# Interface mutations in a minibinder against Hsp90

The target was the heat-shock protein Hsp90 from Lentisphaerota.

Target sequence, possibly a single domain: MNKNELSETVKEMIAAPSCCKELKDAGQNYLNALGTDAEKTAAAALLQEIREDVCTLDQTIPFFESELGTQIFGAERAKAMAAHAREIKAQGAKWCDCPACAAGVKILENASVPV

Starting binder sequence: GFMKELERLVEEFFEALKKKDEKLAEKVMIKIVLLAKKEKGPKVFESEEGFFKGMPLFKFYLRLLSKLRKGKLEEGLEESKKELIEIIEAIVNQ

In silico complex, binder last:
Amino acid sequence: MNKNELSETVKEMIAAPSCCKELKDAGQNYLNALGTDAEKTAAAALLQEIREDVCTLDQTIPFFESELGTQIFGAERAKAMAAHAREIKAQGAKWCDCPACAAGVKILENASVPV
Amino acid sequence: GFMKELERLVEEFFEALKKKDEKLAEKVMIKIVLLAKKEKGPKVFESEEGFFKGMPLFKFYLRLLSKLRKGKLEEGLEESKKELIEIIEAIVNQ
């Protein structure tokens, strides 16, 4: 993943409705730091924030099968979301595939600047 | 009114988390969701906009459970309370 692809993936992640405030802030700080002395530090902070915010399917499935998940999404949608999560887990996925998590995992797995 | 009851339930939710009573915390979160439904209507989450505003609540809840299980609940506790109130307000005021 080159730097341009990384930047576009970060923009995608922070634009997602499922992206929390802390992750949005870290993504924006990285984008603001591009081409400055702060870039490497902001990238490391972003990677750490992503690791803290992406959800596993083991966290996701029990939620959509819970009473709380039913109350938030409705019985039909919660059941469909749980079935989808179980299906991709059976195919070998480990992570929630919502837009924010999918983008975050892509960044973690392909970033060229580890710290 | 709605805001006073929301603030009370948010305090109850975090008190349950501080006691590591995840079952009680879930019950209180359900009360918060039911309060939002009472304020805006029982189908508040069924619109496209309601679905997109429900996603932050889902992610917020999982993040808090993760913090609790790692012993990090107290990090940014007051900000987390404020964030939960803002999430619920966004759902109700869509």
């Amino acid at each position: 993943m080159n730097k341009n692809e990384l930047s576009e993936t970060v923009k995608e992640m922070i634009a997602a409705p499922s992206c929390c405030k802390e992750l949005k802030d870290a993504g924006q700080n990285y984008l603001n730091a591009l081409g400055t002395d702060a870039e490497k530090t902001a990238a490391a902070a972003l990677l750490q924030e992503i690791r803290e915010d992406v959800c596993t399917l083991d966290q996701t499935i029990p939620f959509f099968e819970s009473e709380l998940g039913t109350q938030i999404f409705g019985a039909e949608r919660a059941k469909a979301m749980a079935a989808h999560a179980r299906e991709i887990k059976a195919q070998g996925a480990k992570w929630c595939d919502c837009p924010a998590c999918a983008a975050g995992v892509k960044i973690l797995e392909n970033a060229s600047v580890p710290v | 009114g709605f805001m006073k009851e929301l603030e009370r339930l948010v305090e109850e939710f975090f008190e349950a988390l501080k006691k590591k009573d995840e079952k009680l915390a879930e019950k209180v979160m359900i009360k918060i969701v039911l309060l939002a439904k009472k304020e805006k209507g029982p189908k508040v989450f069924e619109s496209e906009e309601g679905f997109f505003k429900g996603m932050p609540l889902f992610k917020f809840y999982l993040r808090l459970l993760s913090k609790l299980r790692k012993g990090k609940l107290e990090e940014g506790l007051e900000e987390s309370k404020k964030e939960l109130i803002e999430i619920i307000e966004a759902i109700v005021n869509q």

All structures were generated by a model, and all effects on binding were computed from them rather than measured.

## The surface around target Leu68, Ile72 and Phe73

The first mutant, M55T, shortened a methionine in binder helix 3 that lay against target Ser18 and Phe73. It scored level with the starting design, which remained the parent. Thr55 kept only Ser18, while the binder's Phe52 took over contacts with target Phe73 and Arg77 from its neighbor Phe51, perhaps in compensation.

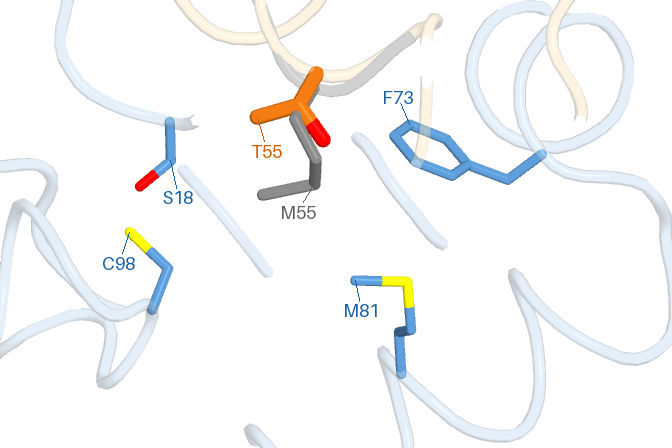
M55T is shown with the old side chain in gray, the new one in orange, and target Ser18, Phe73, Met81 and Cys98 in blue. The close-ups each come from a single predicted structure, whose polar contacts are dashed; the discussion ignores those that don't recur across predictions.

I30T altered a helix 2 residue touching target Glu67 and Leu68, and the accompanying F51V removed a ring resting on target Phe73, Arg77 and Met81. The pair was predicted to be tolerated. Thr30 made only glancing contact and Val51 retained just Arg77, so neither original side chain appeared essential.

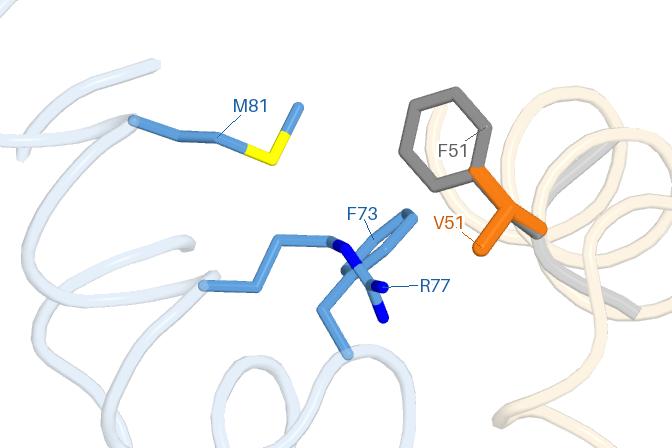
F51V is shown with target Phe73, Arg77 and Met81.

Aromatic rings were introduced by E26F, beside target Leu68, and G54Y, where glycine had scarcely reached target Ile72 and Phe73. This mutant scored below the parent. Phe26 met target Ser66, Glu67 and Leu68, and Tyr54 met Ile72, gains in contact that left the decline unexplained.

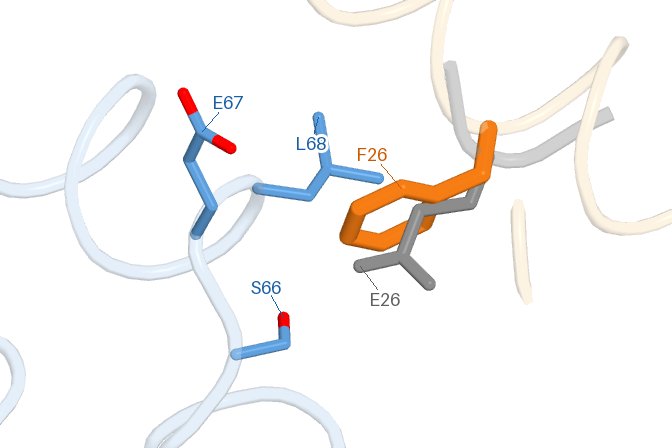
E26F is shown with target Ser66, Glu67 and Leu68.

In a binder loop, F45I replaced a phenylalanine that leaned on target Ile72. The prediction hardly moved. Isoleucine preserved the contact, suggesting that it did not require a ring.

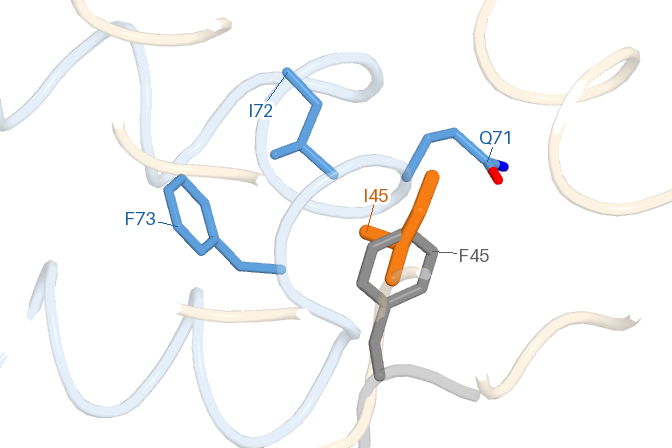
F45I appears beside target Gln71, Ile72 and Phe73.

## The target's Pro17 loop and Gln71 helix

K37M removed a helix 2 lysine that hydrogen-bonded to target Gln71, including its backbone, while F52W enlarged the ring on target Pro17. By the model, the mutant was about as likely to bind as the parent. Met37 lost the hydrogen bonds, and Trp52 extended to target Ser18 and Pro99. Either both changes mattered little or they cancelled.

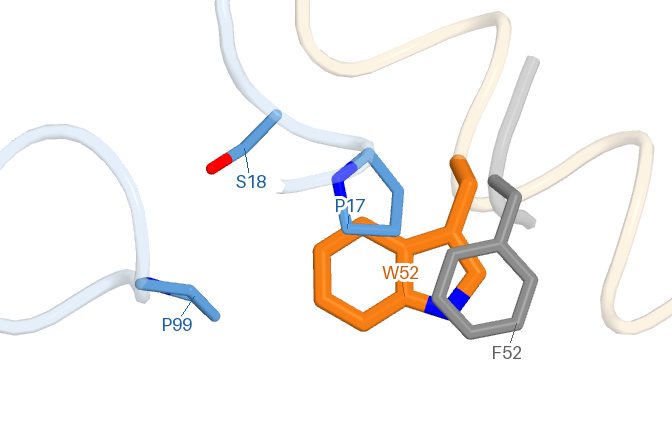
F52W is shown with target Pro17, Ser18 and Pro99.

F52L and Y61S trimmed two helix 3 aromatics, the first touching target Pro17 and the second target Phe63 and Leu68. Together they were predicted to be tolerated. Leu52 only grazed Pro17 and Ser61 kept Phe63 alone, implying that both rings were dispensable in this background.

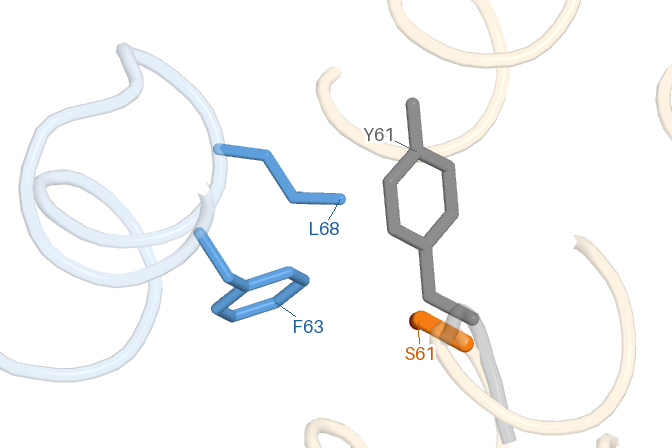
Y61S is shown with target Phe63 and Leu68.

M29F exchanged a helix 2 methionine lying against target Leu68. It came out even with the parent. Phenylalanine touched the same leucine while binder Glu26 lost contact with it, so the added bulk seemed to bring no net gain.

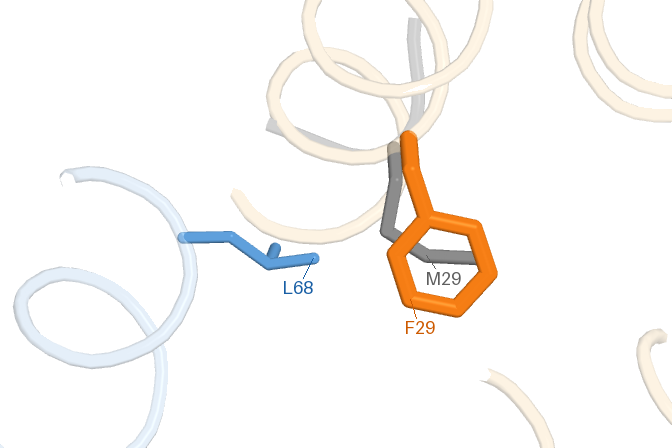
M29F appears beside target Leu68.

K37N changed the hydrogen-bonding partner of target Gln71, and K59Q changed a helix 3 lysine lying along target Ser18, Cys55 and Cys98. The mutant came out behind in the prediction. Asn37 hardly reached Gln71 and Gln59 kept only Ser18, although binder Glu48 gained a salt bridge to target Arg77. Because losing Lys37 had been tolerated earlier, position 59 was the likelier cause, but it was not isolated.

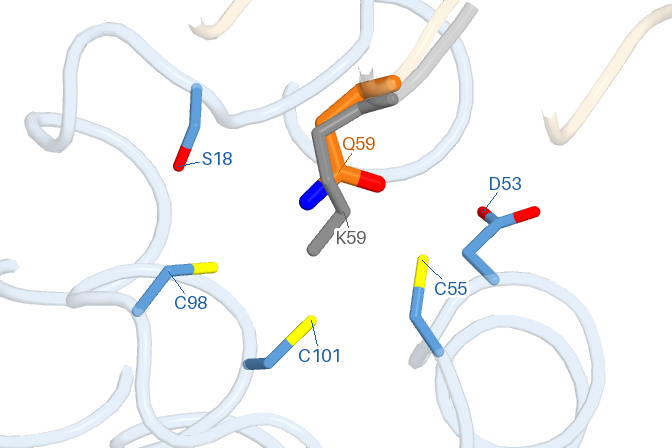
K59Q is shown with target Ser18, Asp53, Cys55, Cys98 and Cys101.

F45I and F52A together removed the rings facing target Ile72 and Pro17, respectively. The mutant scored on a par with the parent. Ile45 held its contact, Ala52 largely withdrew, and binder Glu46 gained contacts with target Gly74 and Arg77. Side-chain size at position 52 again seemed unimportant.

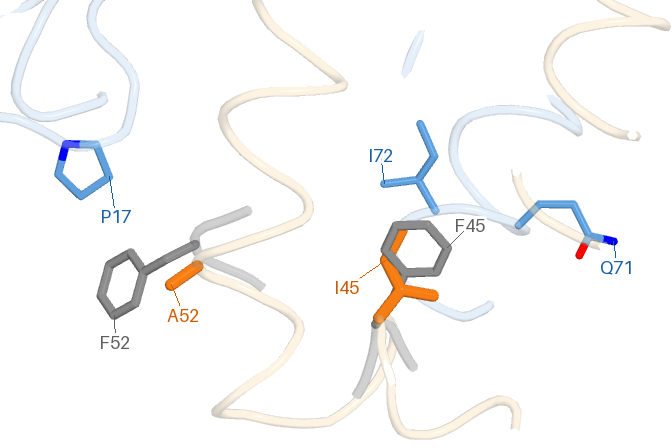
F45I and F52A are shown with target Pro17, Gln71 and Ile72.

## The acidic patch at target Glu22, Glu49 and Asp53

P56I replaced a helix 3 proline that only brushed target Pro17. With it came R63K, at an arginine that touched target Glu22 and formed salt bridges with Glu49 and Asp53. This mutant scored far above the parent, and both mutations were carried forward. Ile56 settled against target Ser18 and Cys20, while Lys63 paired with all three carboxylates and touched target Glu52. Removing proline may have steadied the helix while adding nonpolar contact, and lysine may have fitted the acidic patch better, but their contributions could not be separated.

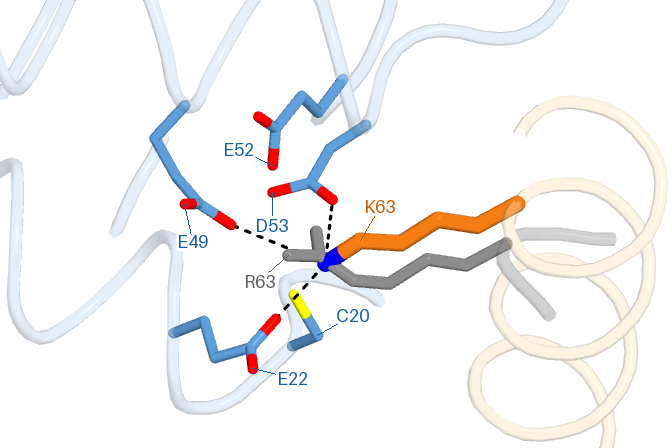
R63K is shown with target Cys20, Glu22, Glu49, Glu52 and Asp53.

On the new parent, K63E reversed the charge facing those carboxylates, and I30L reshaped the side chain against target Glu67, Leu68 and Gln71. The combination was predicted to be severely damaging. Leu30 kept the same partners, whereas Glu63 placed negative charge near target Glu22, Glu49 and Asp53. Repulsion in place of salt bridges was the probable cause.

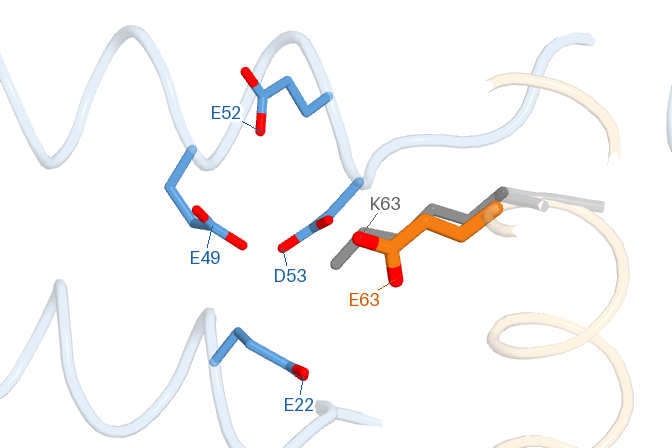
K63E appears among target Glu22, Glu49, Glu52 and Asp53.

F52N put a polar residue where phenylalanine had touched target Pro17, and E83R replaced a helix 4 glutamate close to the similarly charged target Glu22. The mutant came out ahead in the prediction and became the parent. Asn52 still touched Pro17, while Arg83 formed a salt bridge with Glu22 and contacted target Lys21. Given the earlier tolerance at position 52, turning repulsion into attraction was the more plausible explanation, although E83R was not tested alone.

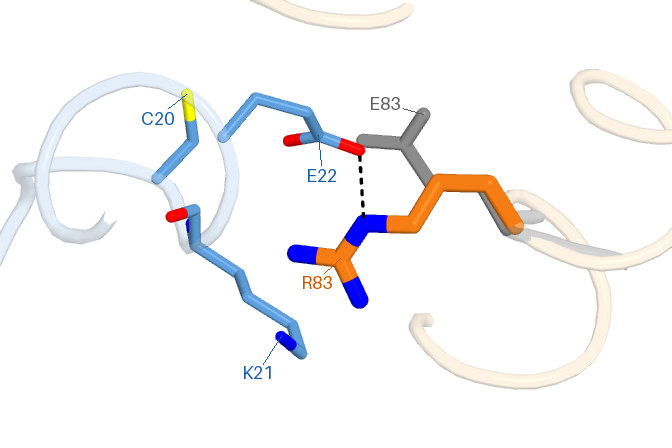
E83R is shown with target Cys20, Lys21 and Glu22.

## The contact faces of binder helices 2 and 3

K37L removed the lysine bonded to target Gln71, and Y61E substituted an acid for the tyrosine on target Phe63 and Leu68. The model rated this mutant less likely to bind. Both new side chains made only faint contact with those partners. Since Met37 and Ser61 had been tolerated, a charge beside a hydrophobic surface may have cost more than the loss of either original residue.

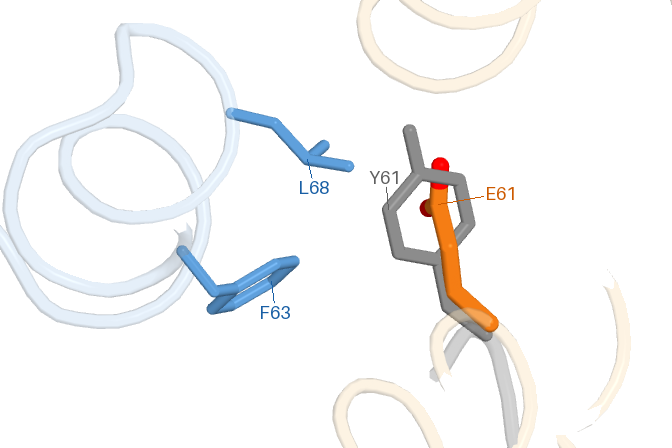
Y61E is shown with target Phe63 and Leu68.

Two binder isoleucines were then changed, by I30V opposite target Glu67 and Leu68 and by I56R opposite target Ser18 and Cys20. The result scored below the parent. Val30 preserved its contacts. Arg56 hydrogen-bonded to the backbone of target Pro17, but lost Cys20 and approached the positive target Lys24, which probably outweighed the new bond.

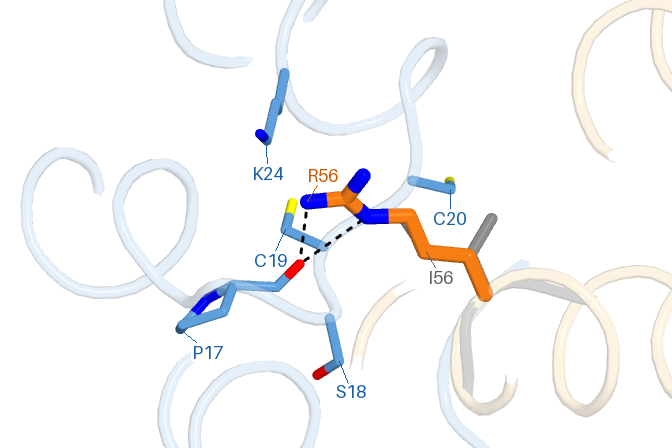
I56R is shown with target Pro17, Ser18, Cys19, Cys20 and Lys24.

I56W enlarged the same isoleucine on target Ser18 and Cys20, while K37N shortened the partner of target Gln71. The pair was predicted to be damaging. Trp56 kept both contacts and added hydrogen bonds to the backbone of target Pro17 and Cys19, whereas Asn37 lost its bonds to Gln71. Tryptophan may have been too bulky, but both mutants containing Asn37 had fallen behind, so the cause remained uncertain.

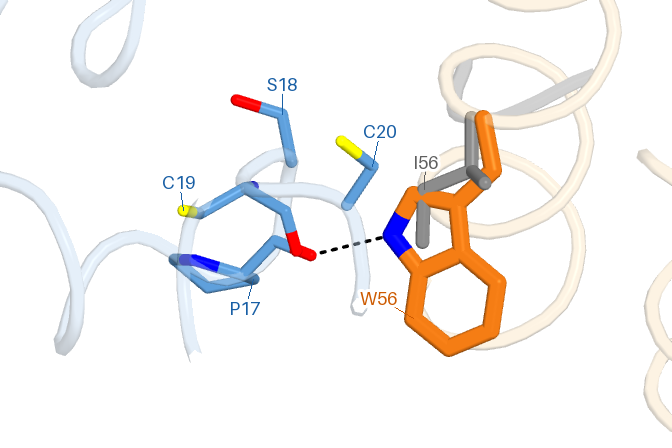
I56W appears beside target Pro17, Ser18, Cys19 and Cys20.

L62I altered a leucine seated among target Cys55, Gln59, Thr60 and Phe63, and K63M neutralized the lysine paired with target Glu49 and Asp53. This mutant also came out behind in the prediction. Ile62 gave up only Thr60, but Met63 formed no salt bridges and merely skimmed target Glu52. The missing positive charge seemed the larger loss.

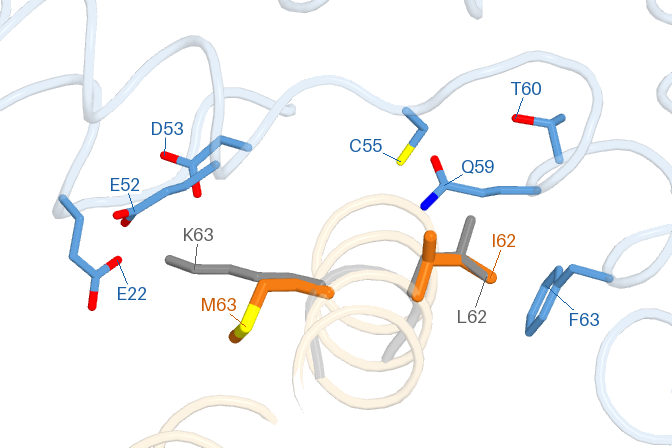
L62I and K63M are shown with target Glu22, Glu52, Asp53, Cys55, Gln59, Thr60 and Phe63.

L34K added a charge to helix 2 where leucine had made marginal contact with target Gln71. It scored much as the parent did and was not retained. Lys34 remained equally peripheral, which presumably explained the lack of effect.

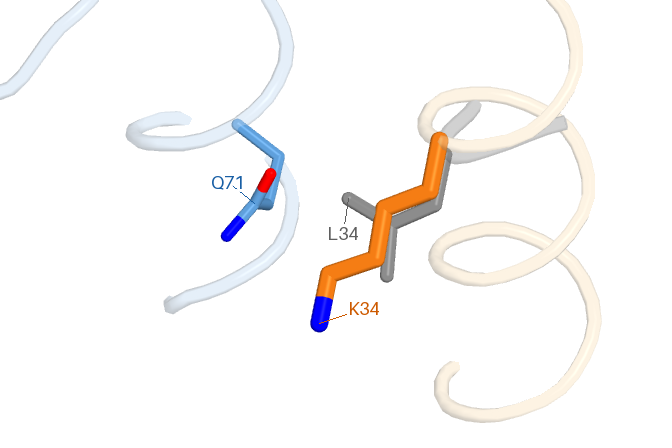
L34K appears beside target Gln71.

K59G removed a lysine that hydrogen-bonded to the backbone of target Ser18 and touched Cys55 and Cys101, while K63E reversed the charge paired with target Glu49 and Asp53. By the model, the mutant was far less likely to bind. Gly59 had no lasting target contact, and Glu63 sat near the acidic target Glu52 and Asp53. Repulsion probably contributed again, perhaps compounded by lost packing and by glycine's tendency to loosen helices.

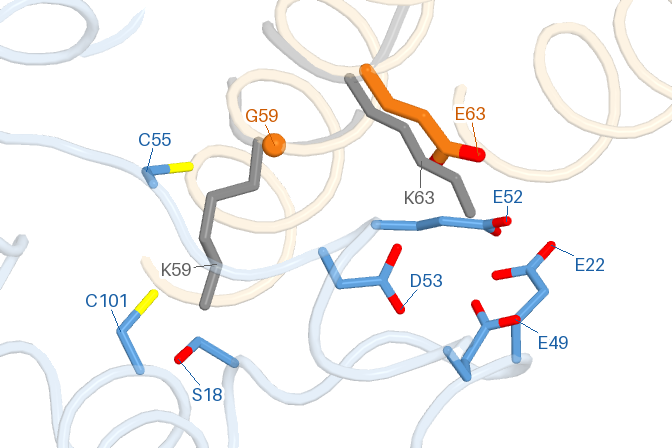
K63E and K59G are shown with target Ser18, Glu22, Glu49, Glu52, Asp53, Cys55 and Cys101.

F58M replaced a helix 3 ring enclosed by target Thr60, Phe63, Phe64 and Phe73. The mutation was predicted to be advantageous and was kept. Met58 retained the three phenylalanines but lost Thr60. A flexible side chain may have fitted this aromatic cluster more comfortably, although the contacts alone did not explain the gain.

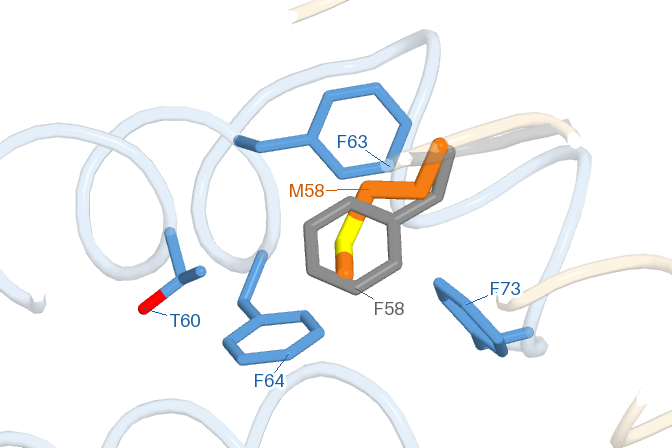
F58M is shown with target Thr60, Phe63, Phe64 and Phe73.

## The interface as a whole

The best design combined F52N, P56I, F58M, R63K and E83R. It scored far above the starting binder, and its interface was predicted with confidence.

Final binder sequence: GFMKELERLVEEFFEALKKKDEKLAEKVMIKIVLLAKKEKGPKVFESEEGFNKGMILMKFYLKLLSKLRKGKLEEGLEESKKRLIEIIEAIVNQ

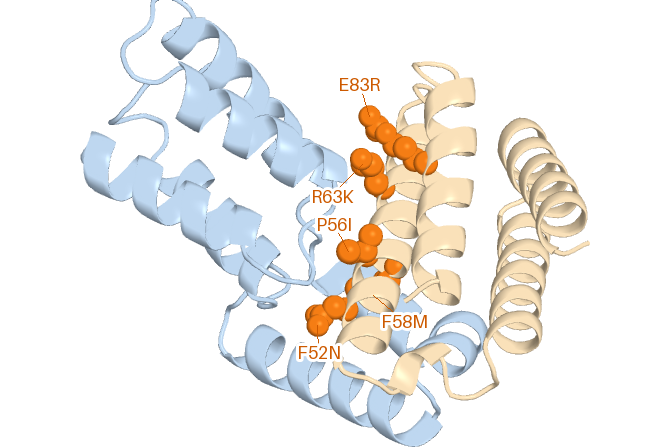
The final complex is shown with the target in pale blue, the binder in pale orange, and side chains that differ from the start as orange spheres.

The predictions favored a binder that met the target's acidic patch with positive charge, from Lys63 near target Asp53 and Arg83 near target Glu22. Along helix 3, they favored medium-sized nonpolar side chains: isoleucine at 56 against the target's Ser18 to Cys20 loop, and methionine at 58 among its phenylalanines. Binder Lys59 and Leu62 completed this face around target Cys55 and appeared worth preserving. Helix 2 covered target Leu68, Gln71 and Ile72, where keeping the hydrogen bonds of binder Lys37 was the cautious choice.

Binder positions 29, 30, 34, 45, 51, 52 and 55 each accepted substitution in at least one mutant. The clearest feature to avoid was an acid at 63. Less certainly, because the mutations came in pairs, the predictions disfavored a neutral residue at 63, a shorter one at 59, an acid at 61, asparagine at 37, added rings at 26 and 54, and proline, arginine or tryptophan at 56. Overall, matching charge and side-chain fit seemed to matter more for predicted binding than simply adding contacts.